# Substitutions at the interface of an antibody Fv with IscX

## The starting interface

The starting design is an antibody Fv of 225 residues, modelled against helices and adjoining loops of the Fe-S assembly protein IscX from Streptomyces. All structures and outcomes here come from computational prediction, and none is measured in a laboratory.

Target sequence: MRWTDIEEIAAALAEQHPTTRPVTADLVRIRDWAAGLTGFSDDPSRCNARLLESIQLAWSDRTTVREDRAG

Starting design: VH: QITLKESGPTLVKPTQTLTLTCTFSGFSLTTGAVQVSWIRQPPGKALEWLASILSDDFKSYNPSLKSRLTVTKDTSKNQVVLTMTNMDPVDTATYYCARLDGVALDYWGQGTLVTVSS VL: DIQMTQSPSSLSTSVGDRVTITCRASQDIIHLLAWYQQKPGKAPKLLIYDASNLQSGVASRFSGSGSGTDFTFTISSLQPEDVATYFCQQLIINPSTFGQGTKLEIK

Folding the sequences together gives this model.
């Protein structure tokens, strides 16, 4: 799993942090959590803000869809 | 009316530290939505990204130069400062600051030529 | 690091001609690529972002296409003011890297 695997990372973050609202996580925290995922094999220094924002949005979409269905 | 302008010395001796200031207007770094990047271009050569800053806690550096680079900001003055240590003649280049709007470098300063010579 | 290779390195053509410049990335960059125009002694100017989106205020004769590793920049009808060097840039991973440039001249 590398930085460009945005949906894969987002899915893993949603599973690992099921009670976290993604919009409340700052980009530094998202970077550190993504780099710590099992199966992550990319250099943490290679990420940038655009990738982290994309991951946050993809993660948020997964949480929003689950919340809508639960209601 | 987004503008950026580089300022600092135009001549630096080998081993000295270069300090460049980017003064910008028409946008702010207080919200964390945009970044300021530093890019250089040696005469007749390709552009090279040096560093970007979003906030005091979110900075990025070109790994090949990371040990020599520091980027900081002063949001009250709308300024970003680049420091590059141990200058060498190969570092002779035009240095630009530019705004990164999340997708591309959409506004650039005019650049400042820095010559490293004894 | 991702290498960006532009082709051709220089091009000389006539006003009104269609100009095509290519950029190849050494790794998949999806569509996170920008095109810039740089005139002598001036800073680069953004033309295209995300491979195909025209920047506000840029003439419609400029366009871009591609995804993955192969990207194309096109000027549909060359104008005298388009004499410049053109660069691509990948923005998918750090360090962000630029192509070596294509110098465009008019015959």
């Amino acid at each position: 799993m590398r930085w460009t695997d945005i949906e894969e990372i987002a899915a893993a973050l949603a599973e690992q942090h099921p009670t976290t609202r993604p919009v409340t996580a700052d980009l530094v925290r998202i970077r550190d959590w993504a780099a710590g995922l099992t199966g992550f094999s990319d250099d943490p220094s290679r990420c940038n803000a655009r990738l982290l924002e994309s991951i946050q949005l993809a993660w948020s979409d997964r949480t929003t869809v689950r919340e809508d269905r639960a209601g | 009316q987004i503008t950026l302008k580089e300022s600092g010395p135009t001549l630096v001796k080998p081993t000295q530290t270069l300090t460049l200031t980017c003064t910008f207007s028409g946008f702010s770094l207080t919200t964390g939505a945009v970044q300021v990047s530093w890019i250089r271009q040696p005469p007749g050569k390709a552009l090279e990204w040096l560093a970007s800053i979003l906030s005091d806690d979110f900075k990025s550096y070109n790994p090949s130069l990371k040990s020599r680079l520091t980027v900081t900001k002063d949001t009250s003055k709308n300024q970003v400062v680049l420091t590059m240590t141990n200058m060498d003649p190969v570092d002779t280049a035009t240095y630009y600051c530019a705004r990164l709007d999340g997708v591309a470098l959409d506004y650039w300063g005019q650049g400042t030529l820095v010559t490293v010579s004894s | 690091d991702i290498q960006m290779t532009q082709s051709p390195s220089s091009l000389s053509t006539s006003v009104g001609d269609r100009v095509t410049i290519t950029c190849r990335a050494s790794q998949d960059i999806i569509h996170l690529l920008a095109w810039y125009q740089q005139k002598p002694g001036k800073a680069p100017k953004l033309l295209i972002y995300d491979a195909s989106n025209l920047q506000s205020g840029v003439a419609s004769r400029f366009s871009g296409s591609g995804s993955g590793t192969d990207f194309t920049f096109t000027i549909s009808s060359l104008q005298p003011e388009d004499v410049a060097t053109y660069f691509c840039q990948q923005l998918i991973i750090n360090p962000s890297t630029f192509g070596q440039g294509t110098k465009l001249e008019i015959k």

Binder residues carry the prefix H: (heavy chain) or L: (light chain), and unprefixed residues belong to the target. Numbering is sequential along each chain.

In CDR-H2, H:Phe58 rests on a hydrophobic patch formed by Leu27, Val28, Ala49 and Leu52. Arg50 lies against H:Val103 and L:Leu32 and forms a salt bridge with L:Asp50. In CDR-L3, L:Ile92 touches Thr4 and hydrogen bonds through its backbone to Asn48, L:Ile93 leans on Arg46, and L:Asn94 hydrogen bonds to the main chain of Arg46 and Cys47.

Each design is made from, and compared with, the best one so far, called the reference.

## The CDR3 loops

The first design carries H:Gly102Arg, at a CDR-H3 glycine that only grazes Arg50. It ranks higher and becomes the reference. The arginine forms a salt bridge with Glu53, so the gain probably comes from reaching an acidic group that glycine, lacking a side chain, leaves unused.

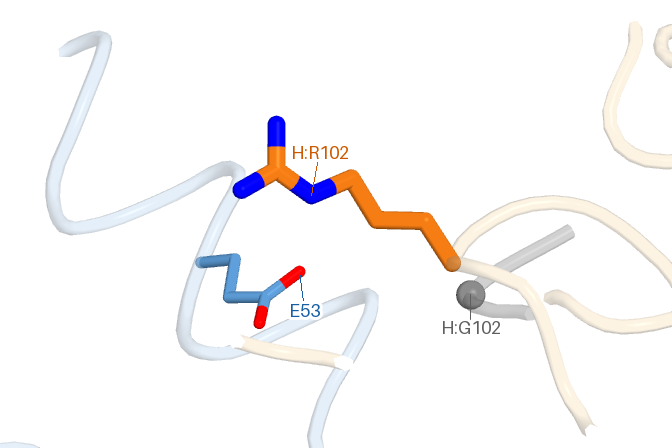
H:Gly102Arg beside Glu53, with the old residue in gray, the new side chain in orange and target residues in blue. Each close-up shows one of several predicted models, with close polar atoms joined by dashes; the text goes by what most predictions agree on, which may be fewer bonds.

L:Asn94Ser replaces an asparagine that lies against Arg46 and hydrogen bonds to the main chain of Ser45, Arg46 and Cys47. Computed binding goes down, and asparagine stays. Serine still bonds to Arg46 and Cys47 but loses Ser45, plausibly because it is too short to span this stretch of backbone.

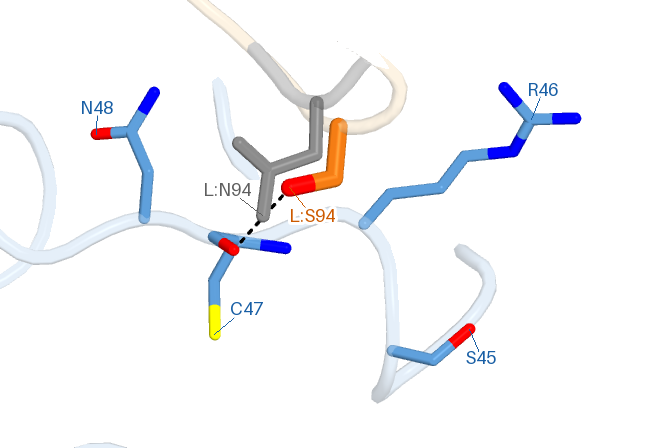
L:Asn94Ser with Ser45, Arg46, Cys47 and Asn48.

Next door, L:Ile93Lys changes the isoleucine that leans on Arg46. This design ranks far lower and is dropped. No reliable placement on the target emerges, so its contacts cannot be read. A positive charge in place of a hydrophobic group beside an arginine is a likely cause.

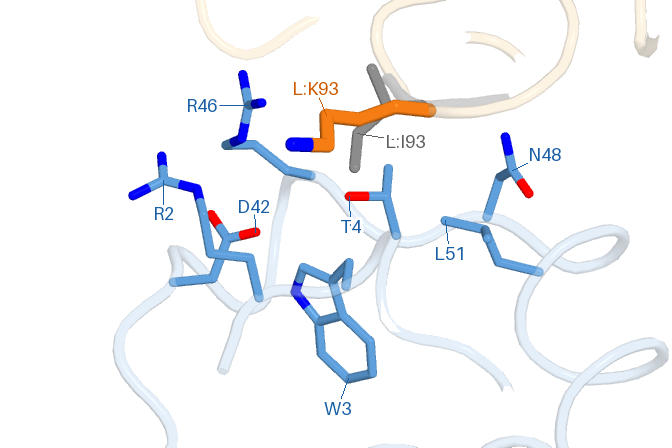
L:Ile93Lys laid onto the reference pose, near Trp3, Thr4, Arg46 and Asn48.

## CDR-H1 and CDR-H2

H:Ala33Arg lengthens a CDR-H1 residue that has only marginal contact with Glu53. The modelled interaction gets stronger, and the substitution joins H:Gly102Arg in the reference. The new arginine has no persistent partner on the target, so the contacts do not explain the gain.

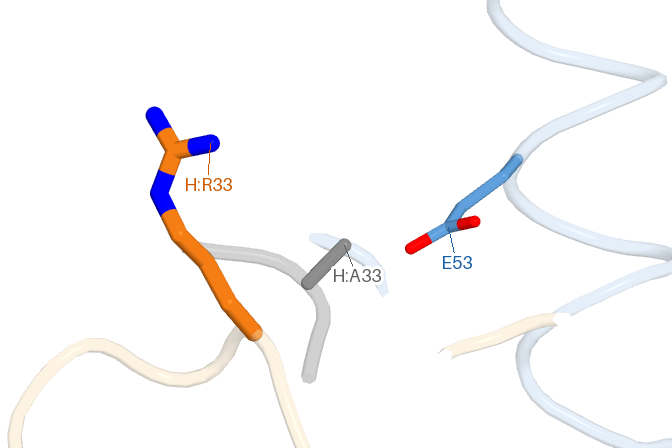
H:Ala33Arg shown with Glu53.

H:Phe58Trp enlarges the ring that sits on Leu27, Val28, Ala49 and Leu52. The design is expected to be a much weaker binder, and phenylalanine is retained. Tryptophan keeps those neighbors and adds Asn48, so no lost contact accounts for the drop. The larger indole may simply fit this surface less well.

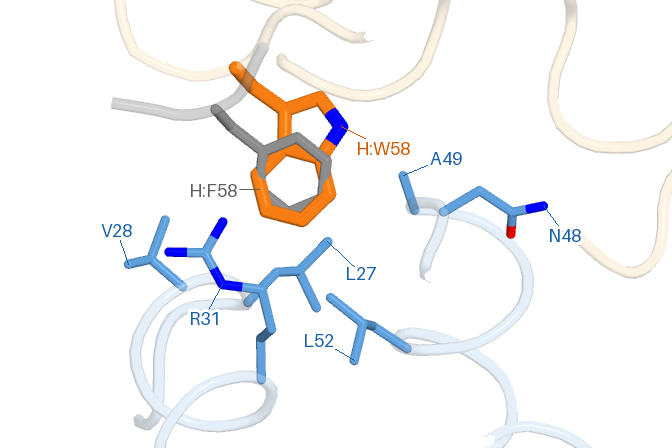
H:Phe58Trp among Leu27, Val28, Arg31, Asn48, Ala49 and Leu52.

H:Asp57Gly removes a side chain that brushes Val28 and Arg31. It ranks lower and is not kept. Glycine makes no lasting contact, although H:Arg33 and H:Leu54 now meet Leu27 and H:Phe58 meets Asn48. Added loop flexibility, or the loss of a negative charge near Arg31, may outweigh those contacts.

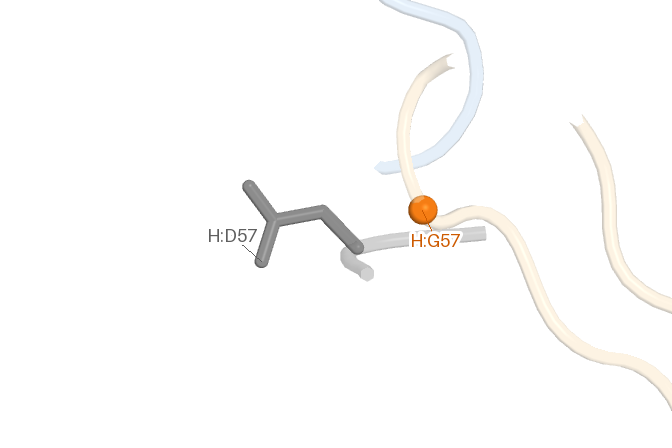
H:Asp57Gly, with the reference binder laid onto the new pose and no target residue near enough to draw.

## CDR-H3 and CDR-L2

H:Val103Tyr puts an aromatic ring where valine lies against Arg50. Computed binding is about the same, and the reference keeps valine. Tyrosine contacts the same arginine and finds no new partner, which suggests that either side chain supplies enough surface here.

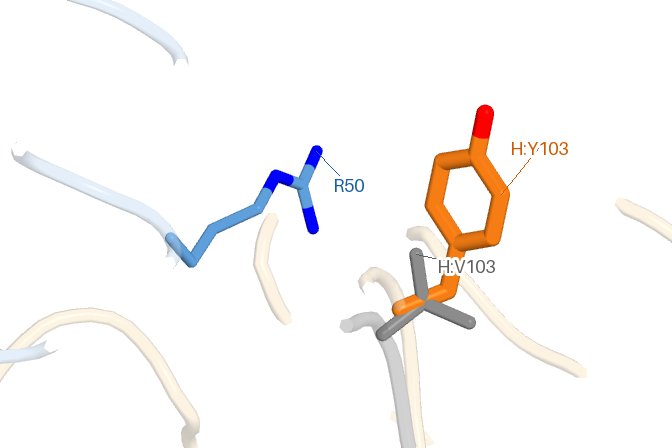
H:Val103Tyr next to Arg50.

L:Ser52Asp adds a negative charge at a CDR-L2 position with no regular target contact. The ranking hardly moves, so serine stays. Aspartate also fails to engage the target, consistent with a position outside the interface.

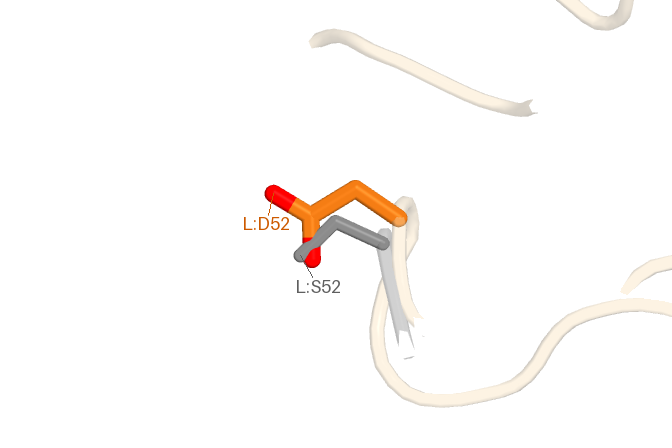
L:Ser52Asp, with no target residue close enough to be shown.

## Around Val28, Ala49 and Arg50

H:Leu54Phe alters a CDR-H2 leucine that makes only glancing contact with Leu27. Computed binding goes up sharply, and this design becomes the reference. The ring settles on Val28 and Leu52, and the pose shifts. The H:Gly32 backbone now hydrogen bonds to Asp26, H:Gln35 bonds to the Ala49 backbone, and H:Asp56 meets Val28, while H:Phe58 leaves Leu27, Ala49 and Leu52. The new ring appears to take over part of the hydrophobic patch, and the gain probably reflects the whole rearrangement.

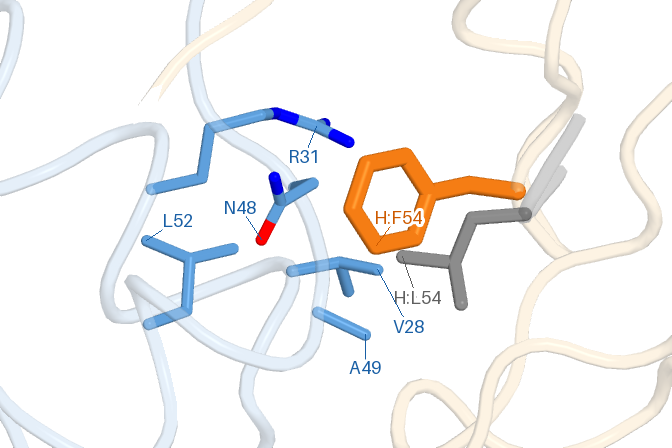
H:Leu54Phe near Val28, Ala49 and Leu52, with the previous binder laid onto the new pose.

H:Leu100Tyr replaces the CDR-H3 leucine that now rests on Asn48 and Ala49. The modelled interaction gets much weaker, and leucine is kept. Tyrosine only skims Asn48, Ala49 and Arg50, and the bond from H:Gly32 to Asp26 disappears. A long, flat ring seems to suit this site less well than a branched aliphatic group.

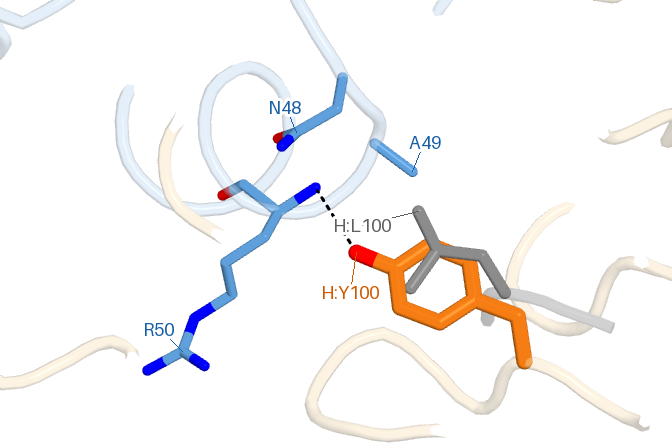
H:Leu100Tyr with Asn48, Ala49 and Arg50.

L:Asp50Gln exchanges the salt-bridge partner of Arg50 for a neutral amide. The design ranks far lower and is set aside. Glutamine hardly reaches Arg50, and the pose moves: H:Phe58 returns to Ala49 and Leu52, H:Phe54 leaves Val28, and the hydrogen bonds from H:Gly32 and H:Gln35 are lost. The charge pair therefore seems to help position the whole Fv.

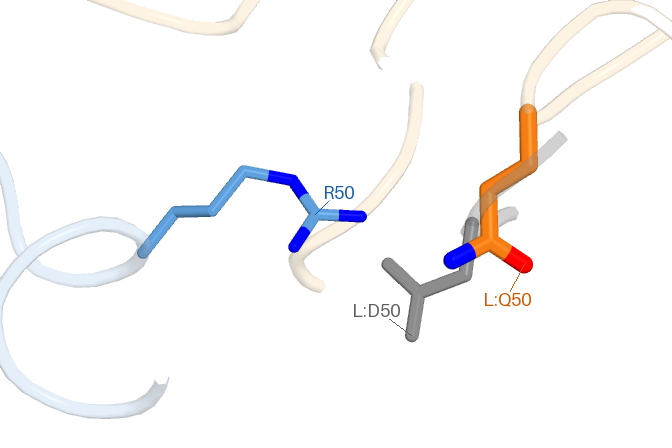
L:Asp50Gln beside Arg50.

## The heavy chain near Asp26 to Asp32

H:Arg33Thr shortens the arginine introduced earlier, which now lightly touches Asp26 and Leu27. The modelled interaction is essentially unchanged, and arginine remains in the reference. Threonine grazes Leu27 and Ala49, and the bond from H:Gly32 to Asp26 is lost. Neither that bond nor the arginine's charge appears essential in this pose.

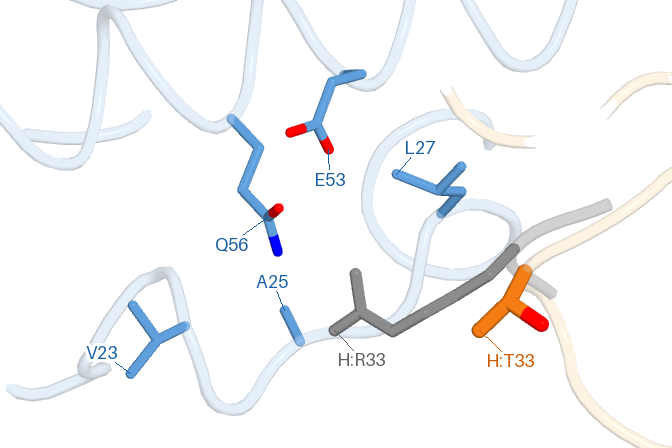
H:Arg33Thr with Val23, Ala25, Leu27, Glu53 and Gln56.

H:Asp56Asn neutralizes an aspartate that lies on Val28 and pairs with Arg31, while also sitting near the like charge of Asp32. Computed binding goes down steeply, and aspartate stays. Asparagine holds no stable contact. In the shifted pose, H:Arg33 pairs with Glu53 and H:Phe58 meets Leu27 and Val28, but H:Phe54 loses Val28 and the H:Gly32 and H:Gln35 bonds break. Since the side chains are similar in size, attraction to Arg31 probably matters more than repulsion from Asp32.

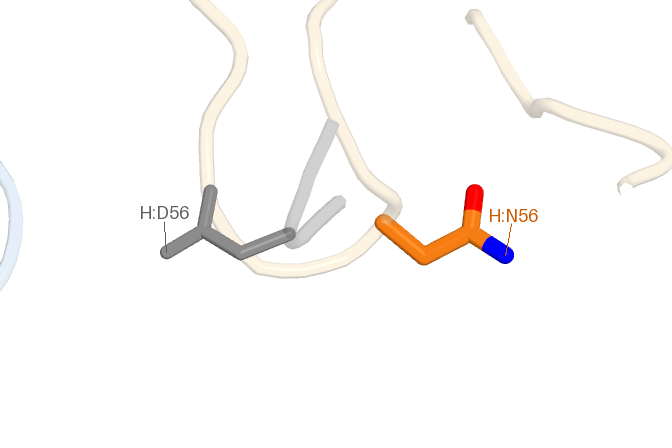
H:Asp56Asn, with the reference binder overlaid on the new pose and no target residue within drawing range.

H:Phe58Glu puts an acid in place of the ring, which in the current reference lies against Arg31, Pro44 and Ser45. A much weaker binder is expected, and the design is discarded. Glutamate finds no consistent partner, not even Arg31. The pose changes, bringing H:Arg102 near the like charge of Arg50 and L:Ile30 onto Ile6. Again the H:Gly32 and H:Gln35 bonds go, as does the contact of H:Phe54 with Val28. Together with the tryptophan result, this suggests a need for a nonpolar ring of phenylalanine's size.

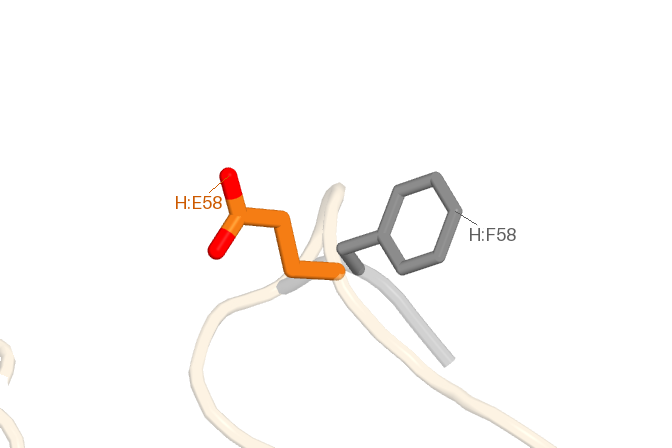
H:Phe58Glu, with the reference binder placed on the new pose and no target residue near enough to show.

H:Ser55Leu enlarges a small CDR-H2 residue at the edge of Val28. It ranks far below the reference, which keeps serine. Leucine gains no lasting contact, while H:Phe54 loses Val28 and H:Gly32 loses its bond to Asp26. The added bulk may disturb the loop that presents the neighboring ring.

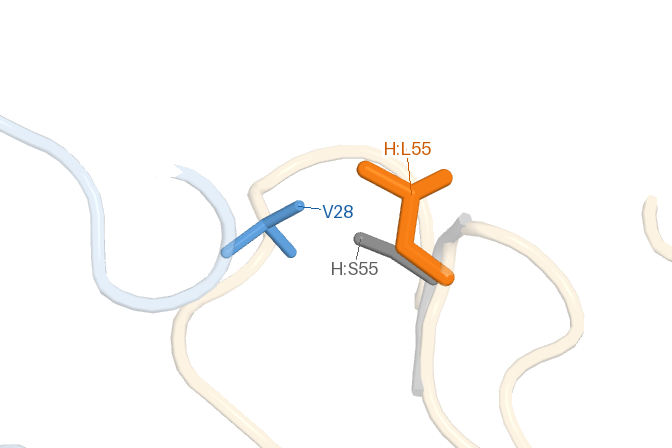
H:Ser55Leu shown with Val28.

## CDR-H3 along Asn48 to Glu53

H:Leu100Phe places a ring without a hydroxyl where leucine contacts Asn48 and Ala49. The modelled interaction gets weaker, and the reference stands. Phenylalanine lies against Arg50 instead, and H:Gly32 no longer bonds to Asp26. Both aromatic residues loosen the original contacts, which points to shape as part of the problem.

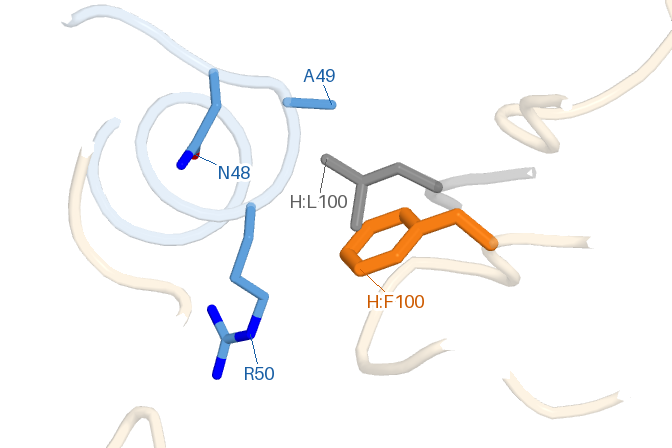
H:Leu100Phe alongside Asn48, Ala49 and Arg50.

H:Arg102Asn puts a shorter, neutral residue where arginine now lies against Glu53. Computed binding goes down by a wide margin, so arginine is retained. Asparagine still touches Glu53 and even hydrogen bonds to it, leaving the drop unexplained by contacts alone. A positive charge near this glutamate may help even without a persistent salt bridge.

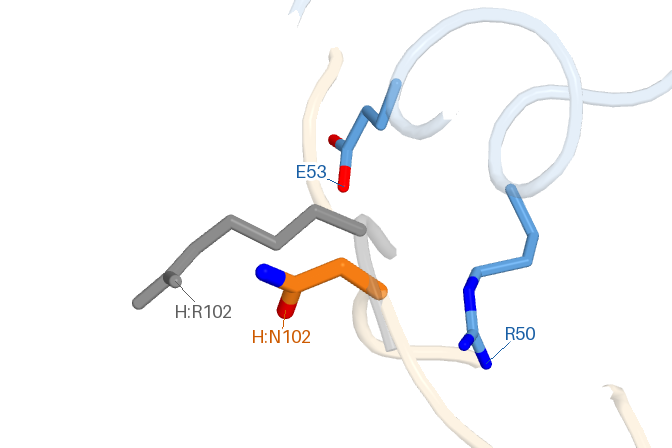
H:Arg102Asn with Arg50 and Glu53.

H:Leu100Glu introduces a carboxylate at the leucine facing Asn48 and Ala49. The design ranks lower and is not carried forward. Glutamate keeps Ala49, loses Asn48 and forms no salt bridge with Arg50, and the bond from H:Gly32 to Asp26 is again absent. Like the rings, it seems unable to reproduce leucine's compact, nonpolar fit.

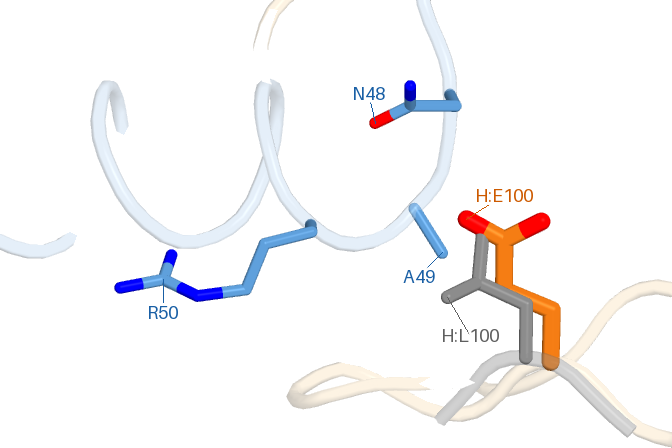
H:Leu100Glu near Asn48, Ala49 and Arg50.

## The whole interface

The best design overall is H:Ala33Arg + H:Leu54Phe + H:Gly102Arg. It ranks far higher than the starting design, and its interface is predicted with confidence.

Final design: VH: QITLKESGPTLVKPTQTLTLTCTFSGFSLTTGRVQVSWIRQPPGKALEWLASIFSDDFKSYNPSLKSRLTVTKDTSKNQVVLTMTNMDPVDTATYYCARLDRVALDYWGQGTLVTVSS VL: DIQMTQSPSSLSTSVGDRVTITCRASQDIIHLLAWYQQKPGKAPKLLIYDASNLQSGVASRFSGSGSGTDFTFTISSLQPEDVATYFCQQLIINPSTFGQGTKLEIK

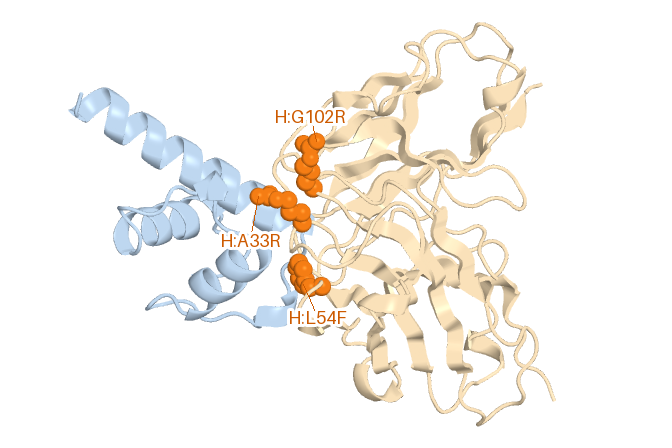
The final complex, with the target in pale blue, the binder in pale orange and the side chains that differ from the start as orange spheres.

The predictions favor a binder that covers the target's hydrophobic patch and complements the charges around it. CDR-H2 does best with phenylalanine at H:54, on Val28 and Leu52, and at H:58, against Arg31, Pro44 and Ser45. A branched, nonpolar leucine at H:100 suits Asn48 and Ala49. The favored charges are H:Asp56 opposite Arg31, L:Asp50 opposite Arg50 and H:Arg102 beside Glu53. In CDR-L3, hydrophobic L:Ile93 covers Trp3, Thr4 and Arg46, while L:Asn94 bonds along the backbone from Ser45 to Cys47.

The predictions disfavor neutralizing those charges, putting a charge at L:93, H:58 or H:100, and adding bulk at H:55, H:58 or H:100. Shortening L:Asn94 or placing glycine at H:57 also lowers computed binding. There is more latitude at H:103, at L:52 and, with H:Phe54 in place, at H:33, where the alternatives tried leave the ranking about the same.